# Designing a nanobody against an isochorismatase

The target was a protein annotated as an isochorismatase from an Acidimicrobiaceae bacterium, and the sequence used may be just one domain of it. The site combined a helix face with neighbouring strands and loops.

Target sequence: MFISIDPETKTASIQEPEVLTAFHIESPEHNEDAVASIIGNGAEAAEDAHVWVSIEWITRNVEGEVSSNWREDFSGMVQYATSKGWVNESETHLKAHIKVD

Starting nanobody (VHH): EVQLVESGGGLVQPGRSLTLSCAASGFTLSDYVMGWYRQAPGKQRELVAAIVRDLQNQADSVKGRFTISRDNAKNSIYLQMNSLRPEDTALYYCAAYPLMDDVDDDYWGQGTQVTVSS

Predicted complex (target, then binder):
């Protein structure tokens, strides 16, 4: 799963939501504040080309595009991310790296 | 030093099975997403299958035929390839990358050749 950023249209979209073995941002823009602003919905810039992305926004955005097992599988991905420090203290956001596409 | 060493490639007839192995050293498998990629001549490298903890996925072209698995005691992953077809002919790579990070410094093996021909 990755978040695709289009800086020209100021839009963000979630791609490949069923692929839970990857989580990143693909963007020609790599400034954290700019990318967080484009995503909106409570996204916040982090250090070293990362953005905190709202878990609620992800789940809402993929609704109707994923299988019935997706929520359980996504919960497993979040648990892995928590164990690696990629989830915030309140467990509301995932840390995503900005890949220059 | 991180190393990924693939093995198990070879020449095999269509409809047969083959198992690829990837032995990892210099890191613990649970810290990374482990994957199999393949590249046929004149084509782009493509994901075949990936695994991290209890999560996995396969490319649509290999679903139902290929199975990725992990053995943490041997620090290894495997690709079970069943019902092989000529279009599966490629150089197969083992890769390791962080789930939450898509950095250019992903770890790659040198590849093992699989050739499916009568």
């Amino acid at each position: 799963m990755f978040i695709s950023i289009d800086p020209e249209t100021k839009t963000a979209s979630i791609q490949e939501p069923e692929v839970l073995t990857a989580f990143h941002i693909e963007s020609p823009e790599h400034n954290e504040d700019a990318v967080a602003s484009i995503i909106g919905n409570g996204a916040e810039a982090a250090e070293d080309a990362h953005v905190w992305v709202s878990i609620e926004w992800i789940t809402r955005n993929v609704e109707g595009e994923v299988s019935s097992n997706w929520r359980e599988d996504f919960s497993g991905m979040v648990q892995y991310a928590t164990s690696k420090g990629w989830v915030n203290e309140s467990e509301t956001h995932l840390k995503a790296h900005i890949k220059v596409d | 030093e991180v190393q990924l060493v693939e093995s198990g490639g070879g020449l095999v007839q269509p409809g047969r099975s083959l198992t690829l192995s990837c032995a990892a050293s210099g890191f613990t498998l649970s810290d990374y997403v482990m994957g199999w990629y393949r590249q046929a001549p004149g084509k782009q490298r493509e994901l075949v299958a990936a695994i991290v903890r209890d999560l996995q996925n396969q490319a649509d072209s290999v679903k139902g035929r290929f199975t990725i698995s992990r053995d943490n005691a041997k620090n290894s992953i495997y690709l079970q390839m069943n019902s092989l077809r000529p279009e599966d002919t490629a150089l197969y790579y083992c890769a390791a990358y962080p789930l939450m990070d898509d950095v250019d410094d992903d770890y790659w093996g040198q590849g093992t050749q699989v050739t499916v021909s009568s």

All structures and binding effects here are model predictions, and experiments might show something different. Residues are numbered sequentially along each chain, without an antibody numbering scheme.

On the target, the helix supplied D73, G76, M77, Y80, A81 and K84. The strands supplied F23, H50 and L94 to H97, and the loops V19 to A22 and W86. Each trial mutated the incumbent, meaning the best binder so far.

## CDR3 and the target's strands

Trial 1 made N57->L, L99->Y and D101->N in the starting binder. N57 had hydrogen-bonded to target T21, and D101 to target H97. L99 had rested against target T21, A22 and Y80, pairing its backbone with F23. Predicted binding was far weaker, and the mutations were dropped. The model could not place the variant reliably. Leucine cannot make the asparagine's side-chain hydrogen bond, and tyrosine may have been too large at 99, but the effects could not be separated.

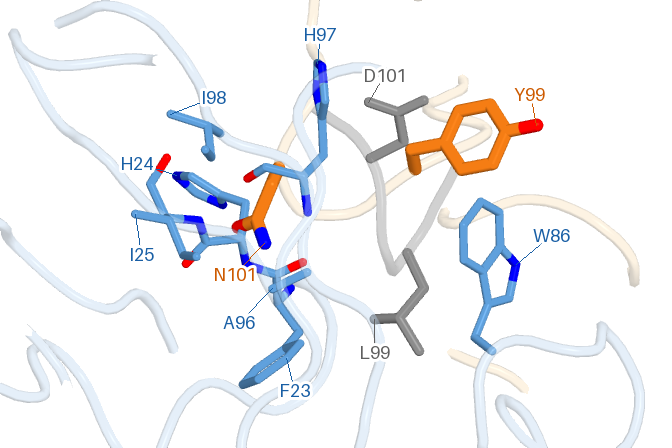
L99->Y and D101->N laid onto the earlier pose near target F23, W86 and H97, with old side chains gray, new ones orange and target residues blue. Throughout, dashed lines are the polar contacts of just the one model drawn; the description keeps to bonds found in a majority of the models.

Trial 2 tested D101->R alone, replacing the aspartate that lay against target H97 and bonded to it. The mutation was predicted to be harmful, so the starting design stayed. No dependable pose emerged, though a long, positive side chain may have fitted poorly beside the target's histidines.

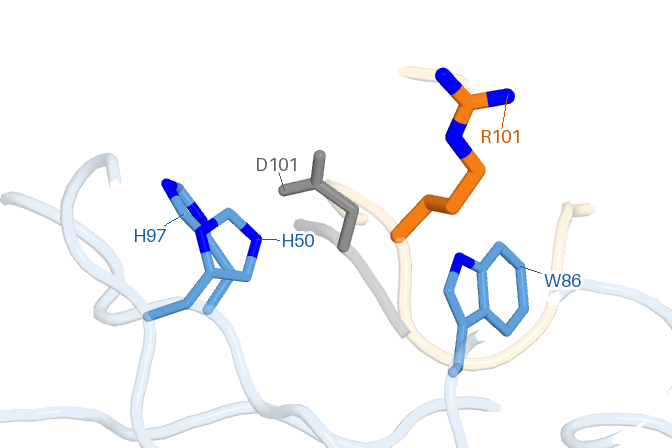
D101->R beside target H50, W86 and H97.

Trial 3 combined M100->I, D102->S and V103->G. M100 had leaned on target F23 and W86, while the other two had no lasting contact. The modelled interaction got stronger, and this design became the incumbent. I100 sat against target W86 and K95, and S102 and G103 grazed target H97. A beta-branched residue may have favoured an extended backbone beside the target's strand, although losing charge and bulk further along the loop could also have helped.

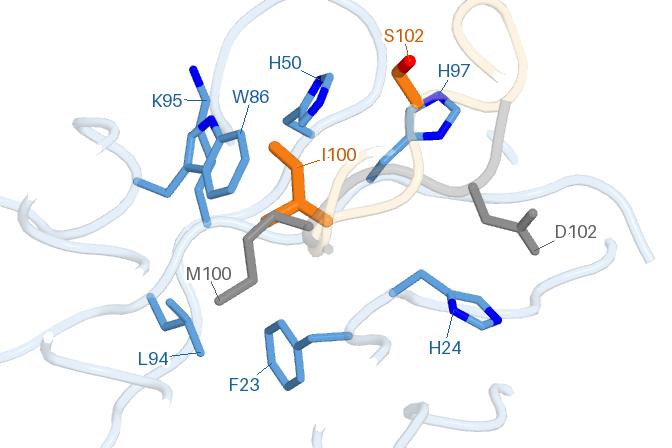
M100->I and D102->S near target F23, W86, K95 and H97.

## Around target T21, Y80 and H97

Trial 4 brought V33->T in CDR1, R53->G in CDR2 and I100->V in CDR3. V33 had touched target T21, R53 target Y80, and I100 target W86 and K95. By the model, the variant was more likely to bind, and all three mutations were carried forward.

T33 kept its contact with target T21 and added a hydrogen bond to that residue's backbone, while G53 only brushed target Y80. V100 kept the isoleucine's partners and formed a backbone hydrogen bond with target H97. Elsewhere, binder Y97 gained contact with target A22, and binder D31 lost its backbone bond to target Y80. Threonine offers a hydroxyl in roughly valine's shape, which plausibly suited an exposed loop backbone, but no mutation here was tested alone.

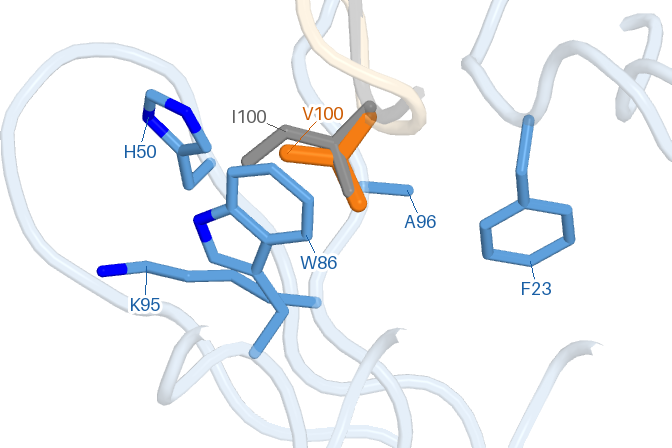
I100->V among target F23, W86, K95 and A96.

Trial 5 introduced Y32->M, Y97->W and D101->H. Y32 had lightly touched target Y80, and D101 now only skimmed target F23 and H97. Y97 had contacted target A22 and bonded to the backbone of T21. The set was predicted to weaken binding greatly and was discarded. M32 still grazed target Y80, and W97 kept the bond but lost target A22. H101 paired its backbone with target F23, while V100 lost its bond to target H97, suggesting that CDR3 had shifted unfavourably.

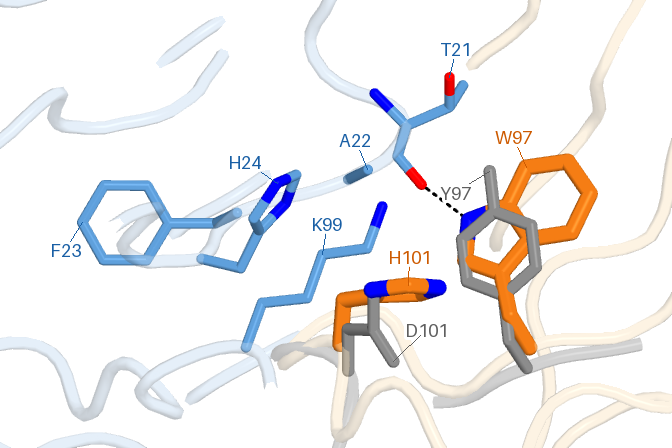
D101->H and Y97->W near target T21, A22, F23 and H24.

Trial 6 made G103->A, at a position with no persistent target contact. Predicted binding was weaker, and glycine stayed. A103 made only glancing contact with target H97, which did not explain the loss. The loop may have needed glycine's backbone freedom.

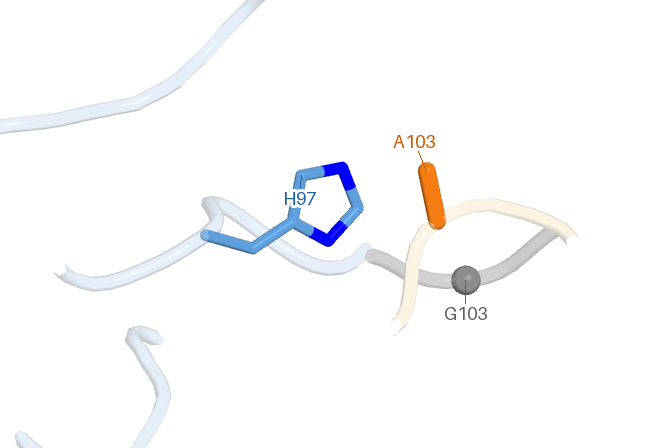
G103->A beside target H97.

## The helix face and the strand edge

Trial 7 tried L55->H in CDR2, where leucine had lain against D73 and M77 of the target's helix. The modelled interaction got much weaker, and the incumbent stood. Yet H55 contacted target D73, G76 and M77 and hydrogen-bonded to the helix backbone. The patch probably preferred a nonpolar partner, since burying a polar ring has a cost that new hydrogen bonds need not repay.

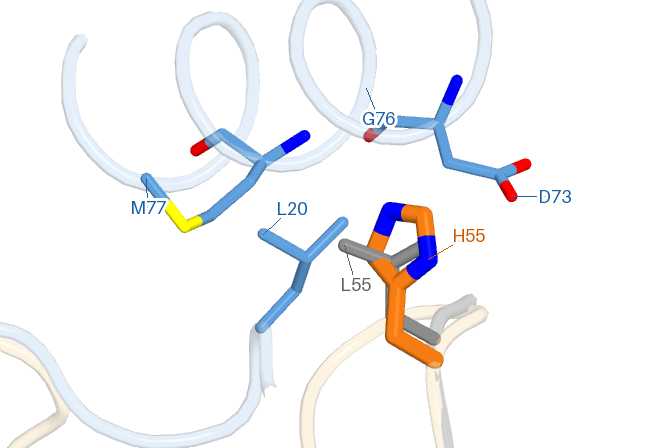
L55->H with target L20, D73, G76 and M77.

Trial 8 joined I51->A, D101->S and S102->Q. I51 had barely reached target T21, D101 had skimmed target F23 and H97, and S102 had no regular partner. Together they were predicted to be harmless but no real help, and they were not kept. A51 remained marginal, S101 settled against target H97, and Q102 reached target A22 and H24. Either the added contacts were worth little or the mutations offset one another.

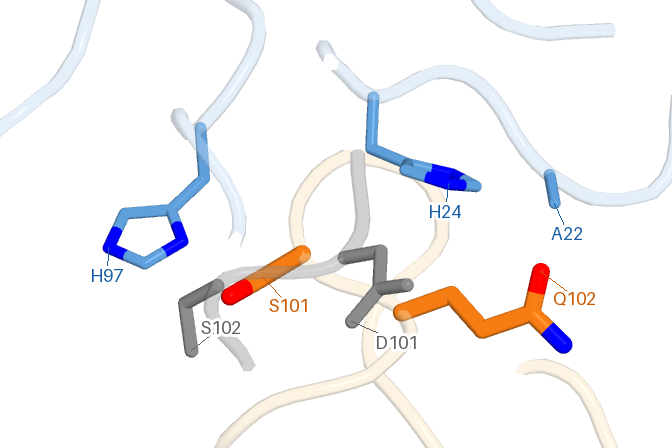
S102->Q and D101->S near target A22, H24 and H97, with the old binder laid onto the new pose.

Trial 9 made L55->D, again replacing the leucine that covered target D73 and M77. The variant was far less likely to bind, by the model, and leucine was retained. D55 touched target L20 and bonded to the backbone of M77, but its negative charge sat close to target D73. Repulsion probably added to the cost of losing a hydrophobic side chain, a loss shared with the histidine variant.

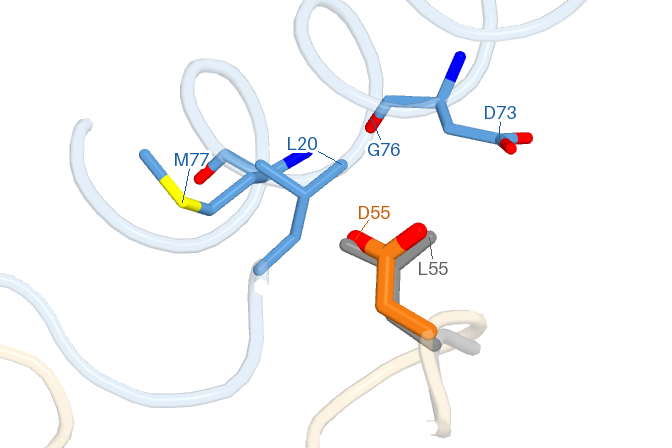
L55->D with target L20, D73, G76 and M77.

Trial 10 used D101->G to remove a side chain in faint contact with target F23 and H97. This was predicted to strengthen binding, and the variant became the incumbent. The backbone of G101 hydrogen-bonded to target H50. Glycine probably let the main chain approach the strands, while shedding a charge that had contributed little. As the only mutation, it could be credited with the gain.

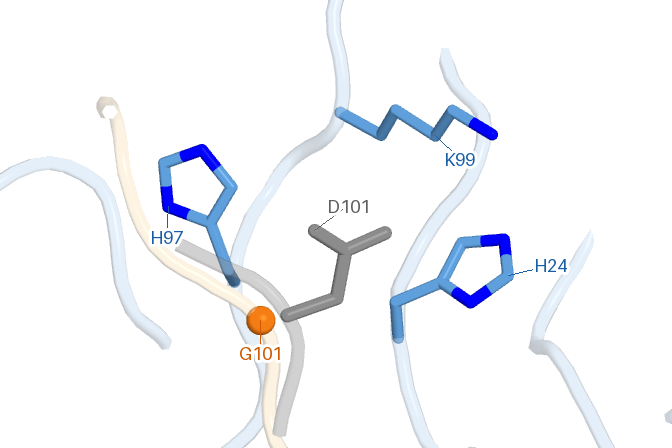
D101->G near target H24, H97 and K99.

## Around target Y80 and W86

Trial 11 combined T33->H, L99->Y and G101->Y. T33 had bonded to target T21, and G101 to target H50. L99 had nestled among target T21, A22, M77, Y80 and W86, its backbone paired with F23. Predicted binding was much weaker, and the set was rejected. No trustworthy pose was found. Crowding seemed likely, because all three closely fitted residues grew. L99->Y had also featured in trial 1, again alongside other mutations.

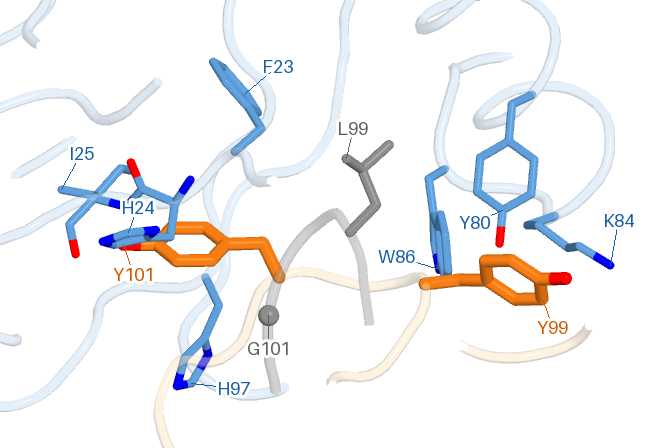
L99->Y and G101->Y laid onto the earlier pose near target F23, Y80, W86 and H97.

Trial 12 made P98->L, where proline had rested on target W86. The modelled interaction was essentially unchanged, and the incumbent kept its proline. L98 also lay on target W86, and binder D31 regained its backbone bond to target Y80. Another modest nonpolar side chain could apparently serve against the indole ring.

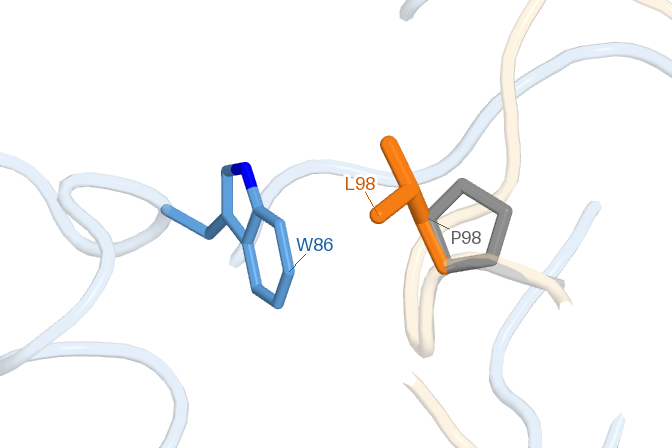
P98->L beside target W86.

Trial 13 introduced D31->T, G53->P and L55->I. D31 had formed a salt bridge with target K84, G53 had brushed target Y80, and L55 had covered target D73 and M77. The combination was predicted to be very harmful and was set aside. Its placement was too uncertain to read contacts. Threonine cannot form the salt bridge, and proline or isoleucine may have distorted the fit of CDR2, but their shares were unknown.

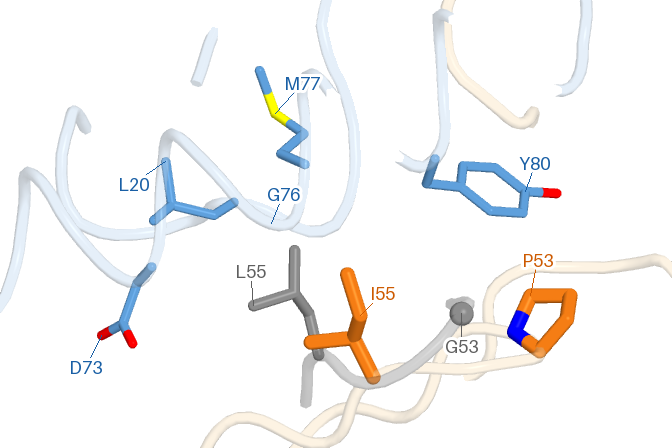
L55->I and G53->P near target L20, D73, M77 and Y80.

Trial 14 tested T33->N, P98->W and V100->Y. T33 had bonded to target T21, and P98 and V100 had both touched target W86. V100 had also met target K95 and paired with the backbone of H97. The model rated the variant much less likely to bind, so the incumbent remained. Without a reliable pose, one possible explanation was that two large aromatics could not fit around target W86.

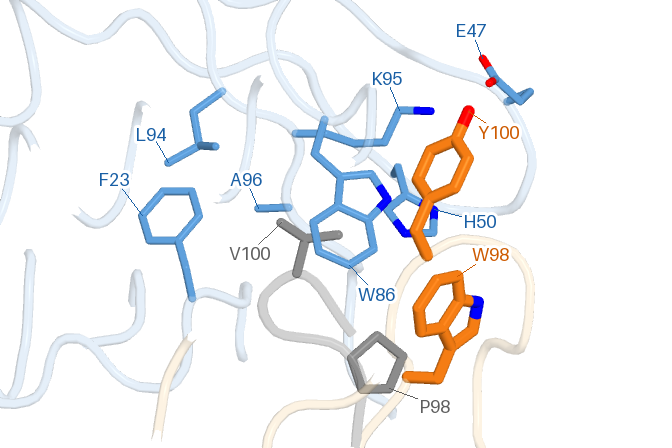
V100->Y and P98->W laid onto the earlier pose near target F23, H50, W86 and K95.

Trial 15 made Y32->S, replacing a tyrosine that only grazed target Y80. Predicted binding became far weaker, and tyrosine stayed. S32 grazed the same residue, so target contacts did not explain the result. The ring may have supported the binder's own loops.

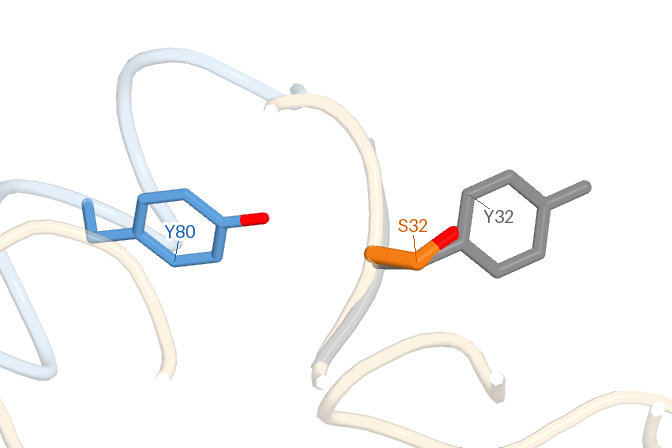
Y32->S beside target Y80.

## The target's loops and the base of CDR3

Trial 16 brought N57->S, P98->I and S102->P. N57 had hydrogen-bonded to target T21, P98 had lain on target W86, and the backbone of S102 had by now bonded to target H97. These mutations were predicted to weaken binding sharply and were not adopted. S57 kept its bond and touched target V19, I98 kept its contact, and binder Y97 gained a bond to the backbone of target T21. However, P102 lost the bond to target H97, and G101 lost its bond to target H50. Proline, which is rigid and lacks a backbone NH, was a plausible but unproven cause.

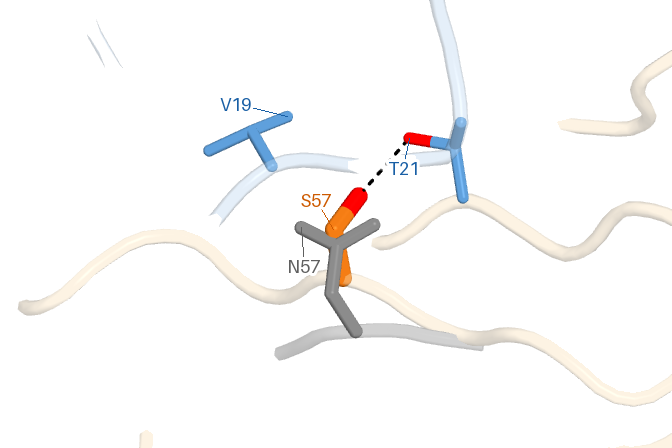
N57->S beside target V19 and T21.

Trial 17 tried P98->D, at the proline lying on target W86. The modelled interaction got far weaker, and the mutation was dropped. D98 still touched target W86, but the bonding around it changed. The backbone bond of G101 moved from target H50 to H97, and S102 traded its bond to target H97 for contact with H50. Binder S30 also lost a backbone bond to target Y80. A charge against the indole probably unsettled the loop where leucine had been tolerated.

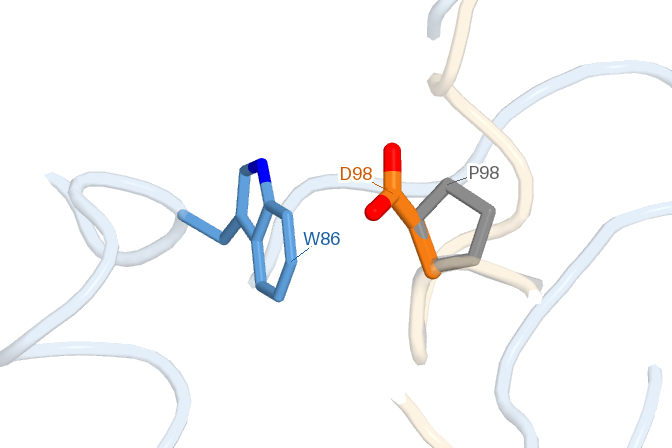
P98->D beside target W86.

Trial 18 tested Y97->W alone, where tyrosine had leaned on target A22. It was predicted to be harmful, and tyrosine was kept. As in trial 5, W97 bonded to the backbone of target T21 but lost contact with A22. The larger ring seemingly fitted this loop less well.

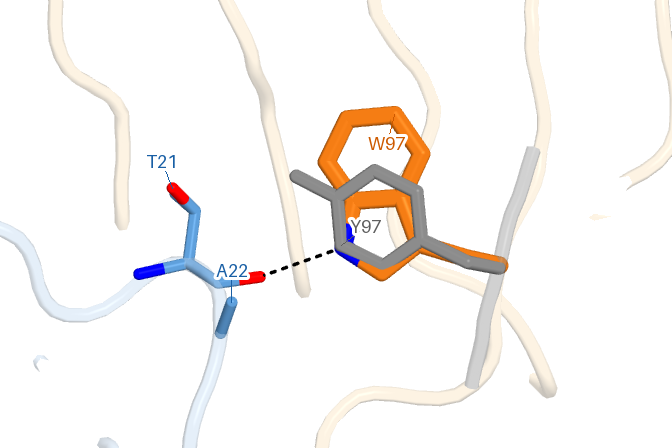
Y97->W beside target T21 and A22.

## The whole interface

The best design was the one from trial 10, with far stronger predicted binding than the start. It carried V33->T, R53->G, M100->V, D101->G, D102->S and V103->G.

Final nanobody: EVQLVESGGGLVQPGRSLTLSCAASGFTLSDYTMGWYRQAPGKQRELVAAIVGDLQNQADSVKGRFTISRDNAKNSIYLQMNSLRPEDTALYYCAAYPLVGSGDDDYWGQGTQVTVSS

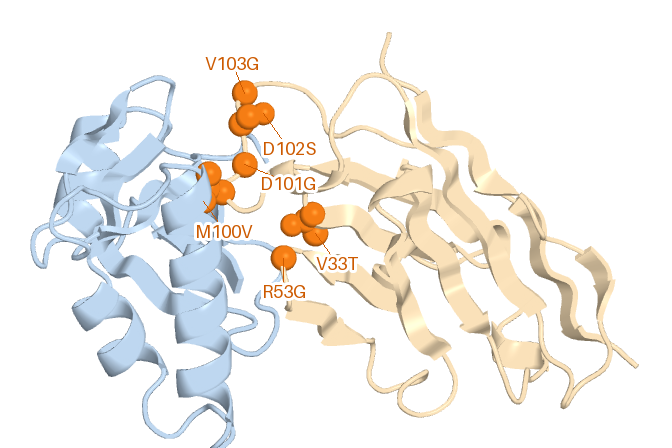
The final complex, with the target pale blue, the binder pale orange and side chains that differ from the start as orange spheres.

The predictions favoured a CDR3 that bound through its backbone, with L99 bonding to target F23, V100 and S102 to target H97, and G101 to target H50. Glycine was preferred at binder positions 101 and 103. Moderate nonpolar side chains suited the hydrophobic surface: L55 on target M77, L99 among target M77, Y80 and W86, and V100 and either proline or leucine at 98 on target W86. Binder T33 and N57 provided small polar partners for target T21, and D31 an acid for target K84. Tyrosine was favoured at binder positions 32 and 97, despite modest contacts.

The predictions disfavoured polar or acidic residues at binder position 55, aspartate at 98 and arginine at 101. Large aromatics at 98 to 101 and prolines at 53 or 102 also fared badly, though they were tried only in combinations. Overall, the model favoured compact side chains that let CDR3 lie close to the target's strands, and extra contacts alone did not ensure stronger predicted binding.